The target is an AraC family transcriptional regulator from an unclassified Bradyrhizobium, and the sequence used may represent a single domain of it. The site is a largely helical surface that combines several arginines with a nonpolar patch and an acidic loop. The binder is a 92-residue minibinder. All structures described here, and all changes in binding, come from computation rather than experiment.

Target sequence: MVMRFRELIEQHYRDHPPLGFYARKLGVTTARLNSCCRVTTGRSSLALINDRLLTEAKRSLLYSDMTVNEIGVALGYDDAAYFNRFFSRRVGLPPGRFRDTPYLGTAEVDRVHWIKLEL

Starting binder sequence: NFLERIQKKLKKIKKNGKTNSEEARRELVEIAKELYEYLKKNNKRSGLKMLKRIVENGVDAEDLAEQLADFVESMIEREKRERRRRRRRRRR

Modelled complex:
Amino acid sequence: MVMRFRELIEQHYRDHPPLGFYARKLGVTTARLNSCCRVTTGRSSLALINDRLLTEAKRSLLYSDMTVNEIGVALGYDDAAYFNRFFSRRVGLPPGRFRDTPYLGTAEVDRVHWIKLEL
Amino acid sequence: NFLERIQKKLKKIKKNGKTNSEEARRELVEIAKELYEYLKKNNKRSGLKMLKRIVENGVDAEDLAEQLADFVESMIEREKRERRRRRRRRRR
């Protein structure tokens, strides 16, 4: 189930579909999906979705010319203030700060972490 | 003000260490209902859609608390910016 969920996340994460969308695709309830994720990975179903969004946000900050606002919009955030709070809470730095000083946040470990969870 | 009171409630729930119980989840849903009514009364319609998504995605208390904290913090920051912009406009 979790491998299928990760595949669906990769296909759809930019659109910010509700968790119910993923649950329906998998033929389960949102509660069952979340329980399965916590048992299998130690992470909630929402946390797995958010990890993918954060990985892409970091990549865009480091390897593109997009503004912070453009990155938030590209990742399906309608509200720049919310994207800023989402990123800052989880990374420990505002997005603009992270772009300038990435060594104070997380390195490329998030990509390696994602690969390890699949294996 | 109202948003700051909600922020304090969210911090209290996290501090109590019951972040992932069904009881905590239900309390957080009640806080979300208070936020919803506040947004309706103050004509902040753009936030209502986001709040509904937060509740729909809040399958457990830990995730719901985290998302509500992000939402409330973003609202507080937006209000501070609006106050600064109004002061600048009046002085020009």

In the starting model, the binder engages the site mainly through helix 3, helix 4 and the loop between them. Its acidic residues face target R38, R85, R89 and R90, while M50, F71 and S74 gather around target Y82. Each variant carries one binder edit and is compared with the running best, which is initially the starting design.

Q67E, in helix 4, ranks worse than the starting design. The glutamine rests against target L46. The glutamate keeps that contact and adds a hydrogen bond to target Y82 and a salt bridge to target R90, but binder E66 and D70 lose their packing against target R89 and Y82, respectively. The new bonds may not repay the cost of placing a charge beside a leucine and among other carboxylates. Q67 is kept.

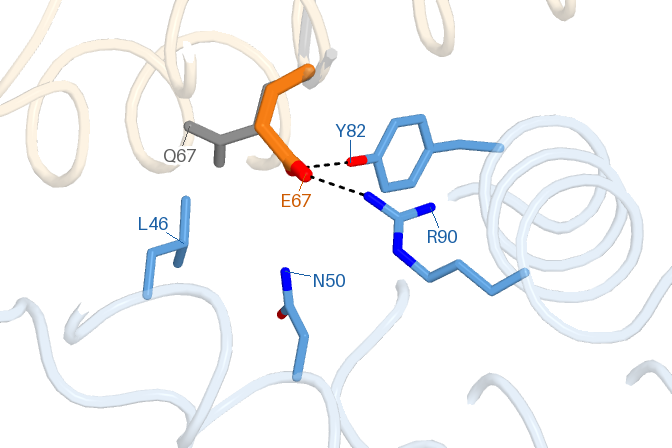
Q67E near target L46, N50, Y82 and R90, with the old side chain in gray, the new one in orange and target residues in blue. Throughout, dashed lines are the polar contacts of just the one model drawn; some don't hold up in repeat predictions, and the text doesn't count them.

R78K, further along helix 4, is predicted to weaken binding greatly. The arginine forms a salt bridge with target D79, whereas the lysine variant cannot be placed reliably on the target. Because lysine preserves the positive charge, the contacts offer no clear explanation for so large an effect.

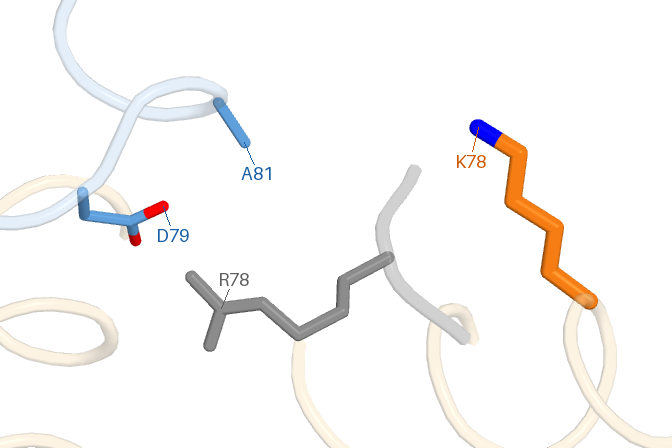
R78K laid onto the earlier design's pose, with target D79 and A81.

With E66F, predicted affinity decreases sharply. This helix 4 glutamate lies against target R89 and R90 and pairs with the charge of R90. Phenylalanine removes that pairing and introduces a bulky ring, either of which could explain why the model finds no dependable binding arrangement. The starting design remains the running best.

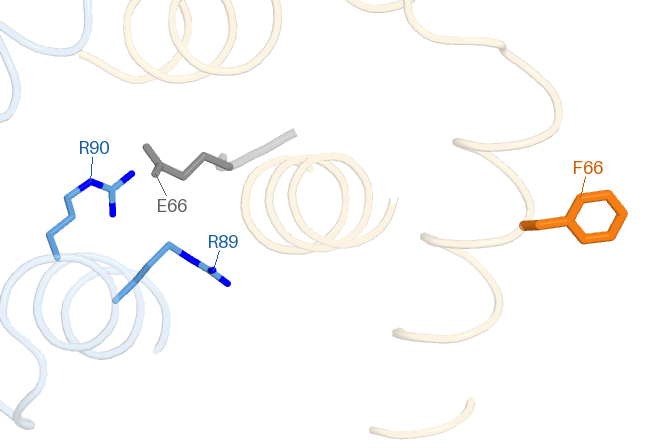
E66F superimposed on the earlier pose, beside target R89 and R90.

M50I, in helix 3, ranks better. The methionine contacts target Y82, and the isoleucine contacts both Y82 and D79. Additional packing appears between binder I54 and target Y82, binder N57 and target L46, and binder D60 and target N34. A shorter, branched side chain may let helix 3 settle more closely against the site. M50I is carried forward.

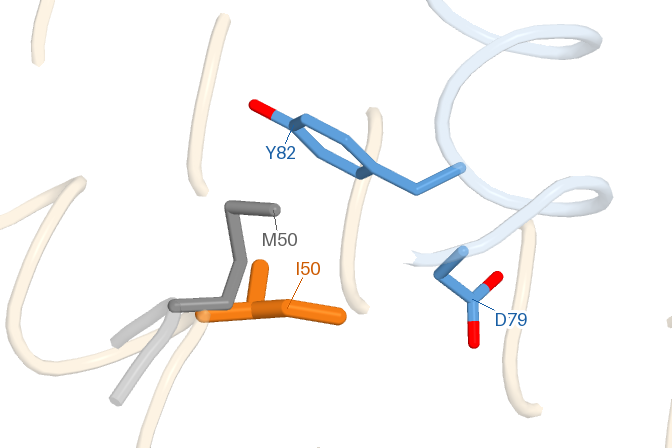
M50I beside target D79 and Y82.

Adding F71L in helix 4 is predicted to strengthen binding. Both side chains lie against target Y82. With leucine, binder S46 gains a hydrogen bond to target D79, although binder R53 loses one to the backbone of target H16, and the I54 contact with Y82 and the D70 packing against target R85 disappear. The gain therefore seems to reflect a better fit of the smaller side chain rather than more extensive contact. The running best now carries M50I and F71L.

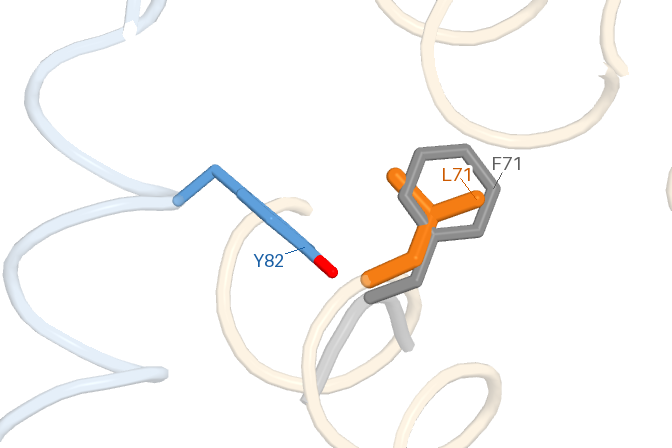
F71L next to target Y82.

E77A leaves predicted affinity essentially unchanged. In the running best, this helix 4 glutamate forms a salt bridge with target R85, and the alanine makes no consistent contact with the target. The bridge may be dispensable because binder E73 also pairs with R85. The edit is not adopted.

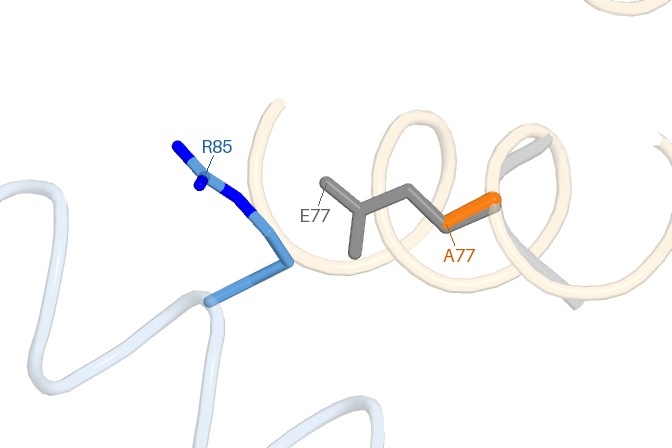
E77A and target R85.

D60E, in the loop between helices 3 and 4, is predicted to be tolerated, with no clear gain. Like the aspartate, the glutamate touches and hydrogen-bonds to target N34 and forms a salt bridge with target R38. The neighboring binder V59 loses contact with target T30 and A31, but the preserved carboxylate interactions appear sufficient despite the extra length. D60 stays.

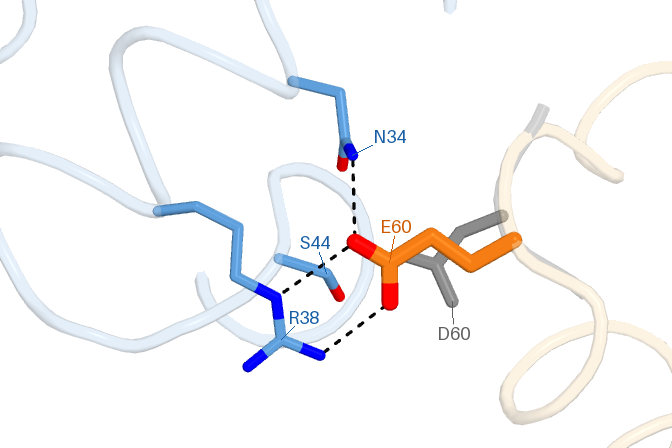
D60E among target N34, R38 and S44.

The S74A variant ranks about level with the running best. The serine, in helix 4, sits against target A81, and the alanine reaches both A81 and Y82. Since the hydroxyl makes no hydrogen bond to the target, a similarly small nonpolar residue can plausibly fill the same space. The running best is unchanged.

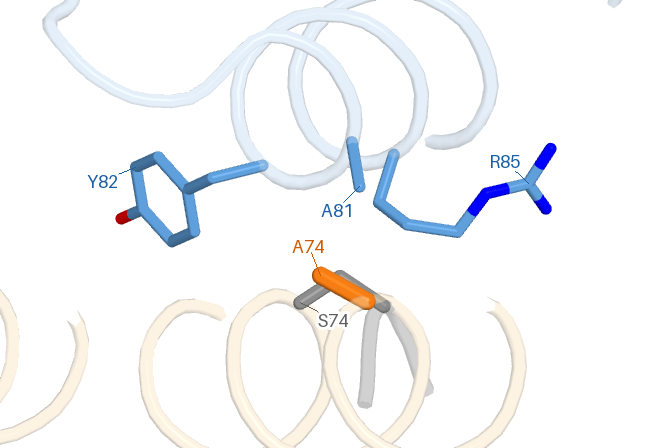
S74A with target A81, Y82 and R85.

L71Y makes the design less likely to bind, by the model. Tyrosine contacts target Y82 just as leucine does, but the hydrogen bond from binder S46 to target D79 is lost, as are the contacts of binder N57 with target L19 and binder V59 with target A31. Binder R53 regains its bond to the target H16 backbone, and binder K14 touches target L119. Together with F71L, this suggests that an aromatic ring at position 71 seats the binder less well than leucine, which is retained.

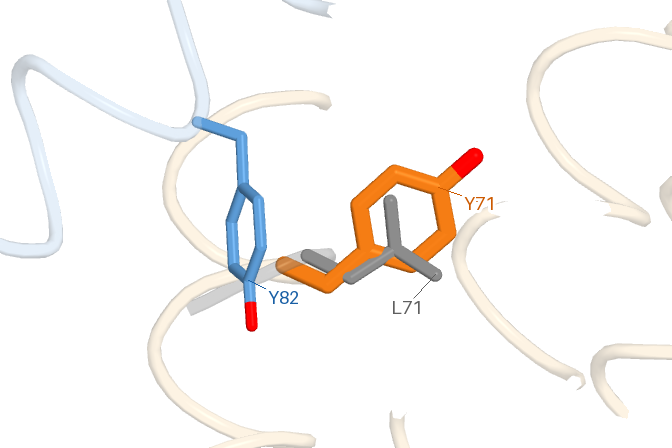
L71Y against target Y82.

For R78N, the model predicts little change in binding. The salt bridge to target D79 is lost, and the asparagine only grazes target A81. That bridge is thus not essential in this background, which makes it hard to attribute the earlier R78K result simply to its loss. The two edits were made on different designs, and their contrast remains unexplained. R78 is kept.

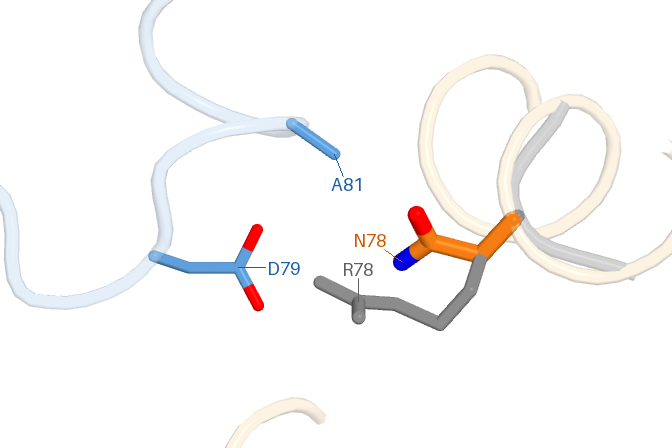
R78N near target D79 and A81.

D70S is predicted to be severely damaging. The aspartate, in the middle of helix 4, touches target Y82 and forms salt bridges with both R89 and R90. The serine variant yields no trustworthy model of the complex. A short, neutral side chain cannot balance the two arginines, so D70 probably serves as a central electrostatic anchor.

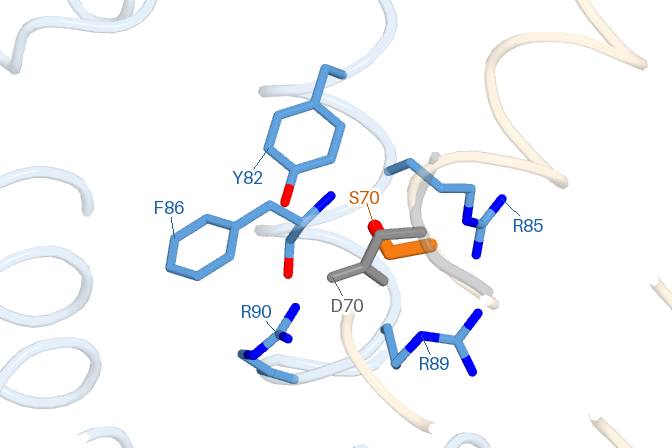
D70S laid onto the earlier pose, surrounded by target Y82, R85, F86, R89 and R90.

A69P ranks worse than the running best. The alanine has only marginal contact with target R89, while the proline presses against it. Nearby, the binder E66 backbone gains a hydrogen bond to R89, and binder D70 and E77 gain packing against target F86 and R85. However, binder N57 and V59 lose their packing with target L19, T30 and A31. Proline lacks a backbone amide hydrogen and may distort helix 4, trading contacts in one part of the site for those in another.

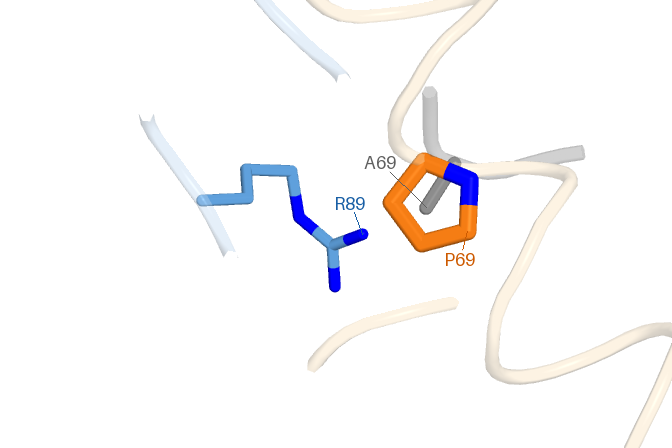
A69P beside target R89.

Predicted affinity falls steeply with R53I, in helix 3. The arginine only brushes target H16 and G76, whereas the isoleucine lies directly against H16. Binder S46, E56 and V59 gain packing with target D79, P18 and L19, but binder I50 loses its contact with D79, N57 its packing with L19, and V59 its contact with A31. The branched side chain may shift how helix 3 sits, although these exchanges do not fully account for the size of the effect. R53 is retained.

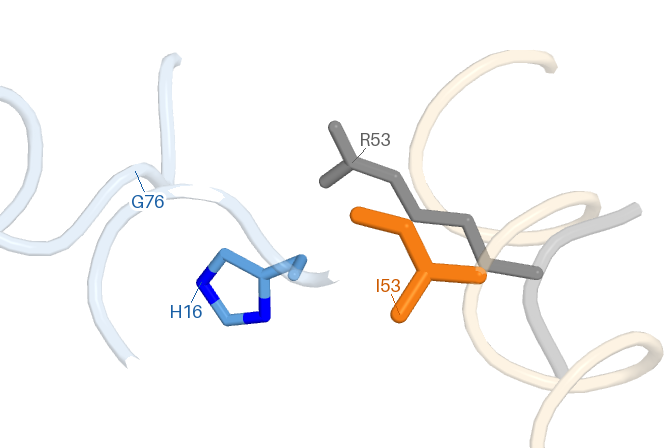
R53I with target H16 and G76.

D60N ranks far worse. The aspartate's hydrogen bond to target N34 and salt bridge to R38 give way to faint contacts with N34, R38 and S44. The binder shifts on the target, and its N57 and V59 lose their packing with target L19, T30 and A31. Asparagine is nearly the size of aspartate, and the longer glutamate is tolerated, so negative charge appears to be what holds this loop in place.

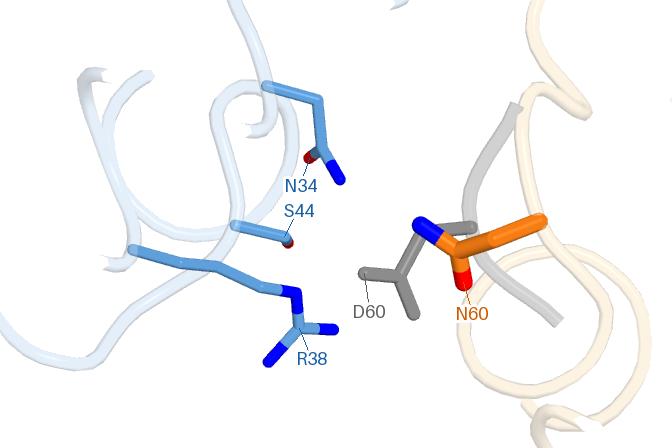
D60N near target N34, R38 and S44.

N20R has no appreciable effect on predicted binding. This binder loop asparagine scarcely reaches target R38, and the arginine brings a like charge close to it. Any repulsion is presumably modest because a flexible side chain at the edge of the interface can stay solvated. The edit is not carried forward.

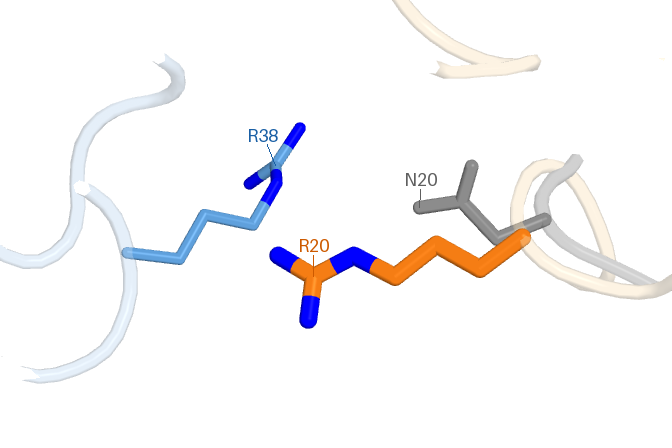
N20R and target R38.

With E66W, the design is much less likely to bind, by the model. The glutamate's contact with target R89 and salt bridge to R90 are given up, and no reliable complex is obtained with tryptophan. This mirrors E66F and suggests that aromatic residues cannot replace the carboxylate here. Both edits change charge and size together, so the two causes cannot be separated.

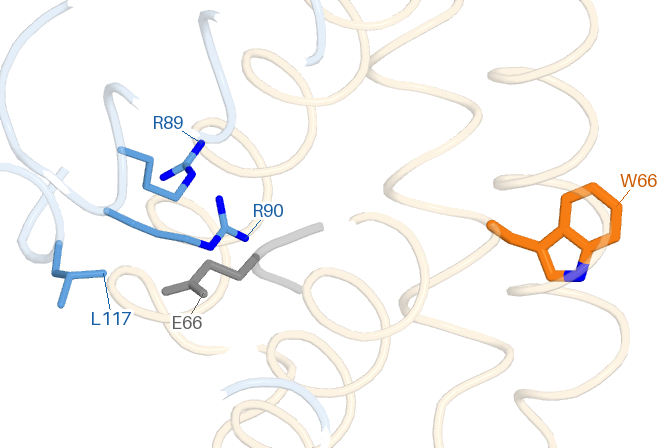
E66W superimposed on the earlier pose, with target R89, R90 and L117.

The best design overall carries M50I and F71L. It ranks far better than the starting design, and its interface is modelled with confidence.

Final binder sequence: NFLERIQKKLKKIKKNGKTNSEEARRELVEIAKELYEYLKKNNKRSGLKILKRIVENGVDAEDLAEQLADLVESMIEREKRERRRRRRRRRR

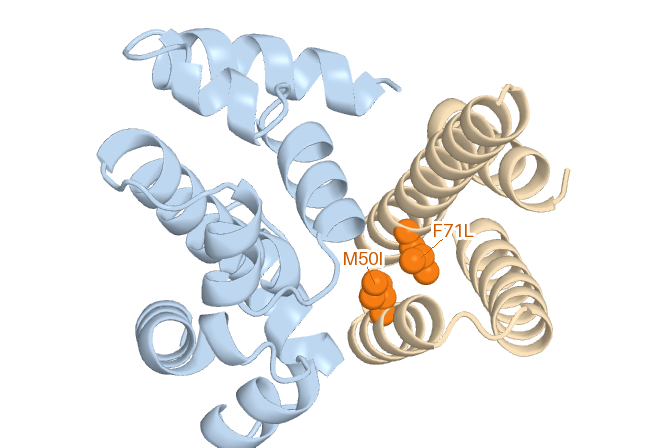
The final complex, with the target in pale blue, the binder in pale orange and the side chains that differ from the start as orange spheres.

For this target, the predictions favor a binder that meets the arginines with well-placed carboxylates and covers Y82 with aliphatic side chains. Binder D70 pairs with target R89 and R90, E66 with R90, and either aspartate or glutamate at position 60 with R38 and N34. Around target Y82, isoleucine is preferred to methionine at position 50 and leucine to an aromatic residue at 71, while serine or alanine serves at 74. Binder N57 and V59 cover target L19, T30 and A31, and several lower-ranking variants lose packing there, although neither position was edited directly.

Positions 20 and 77 tolerate the edits tried, and position 78 accepts asparagine although lysine fares very poorly in the starting design. The predictions argue against removing the charge at 60 or 70, placing an aromatic residue at 66, adding a carboxylate at 67 beside target L46, putting proline at 69 within helix 4, or replacing R53 with isoleucine.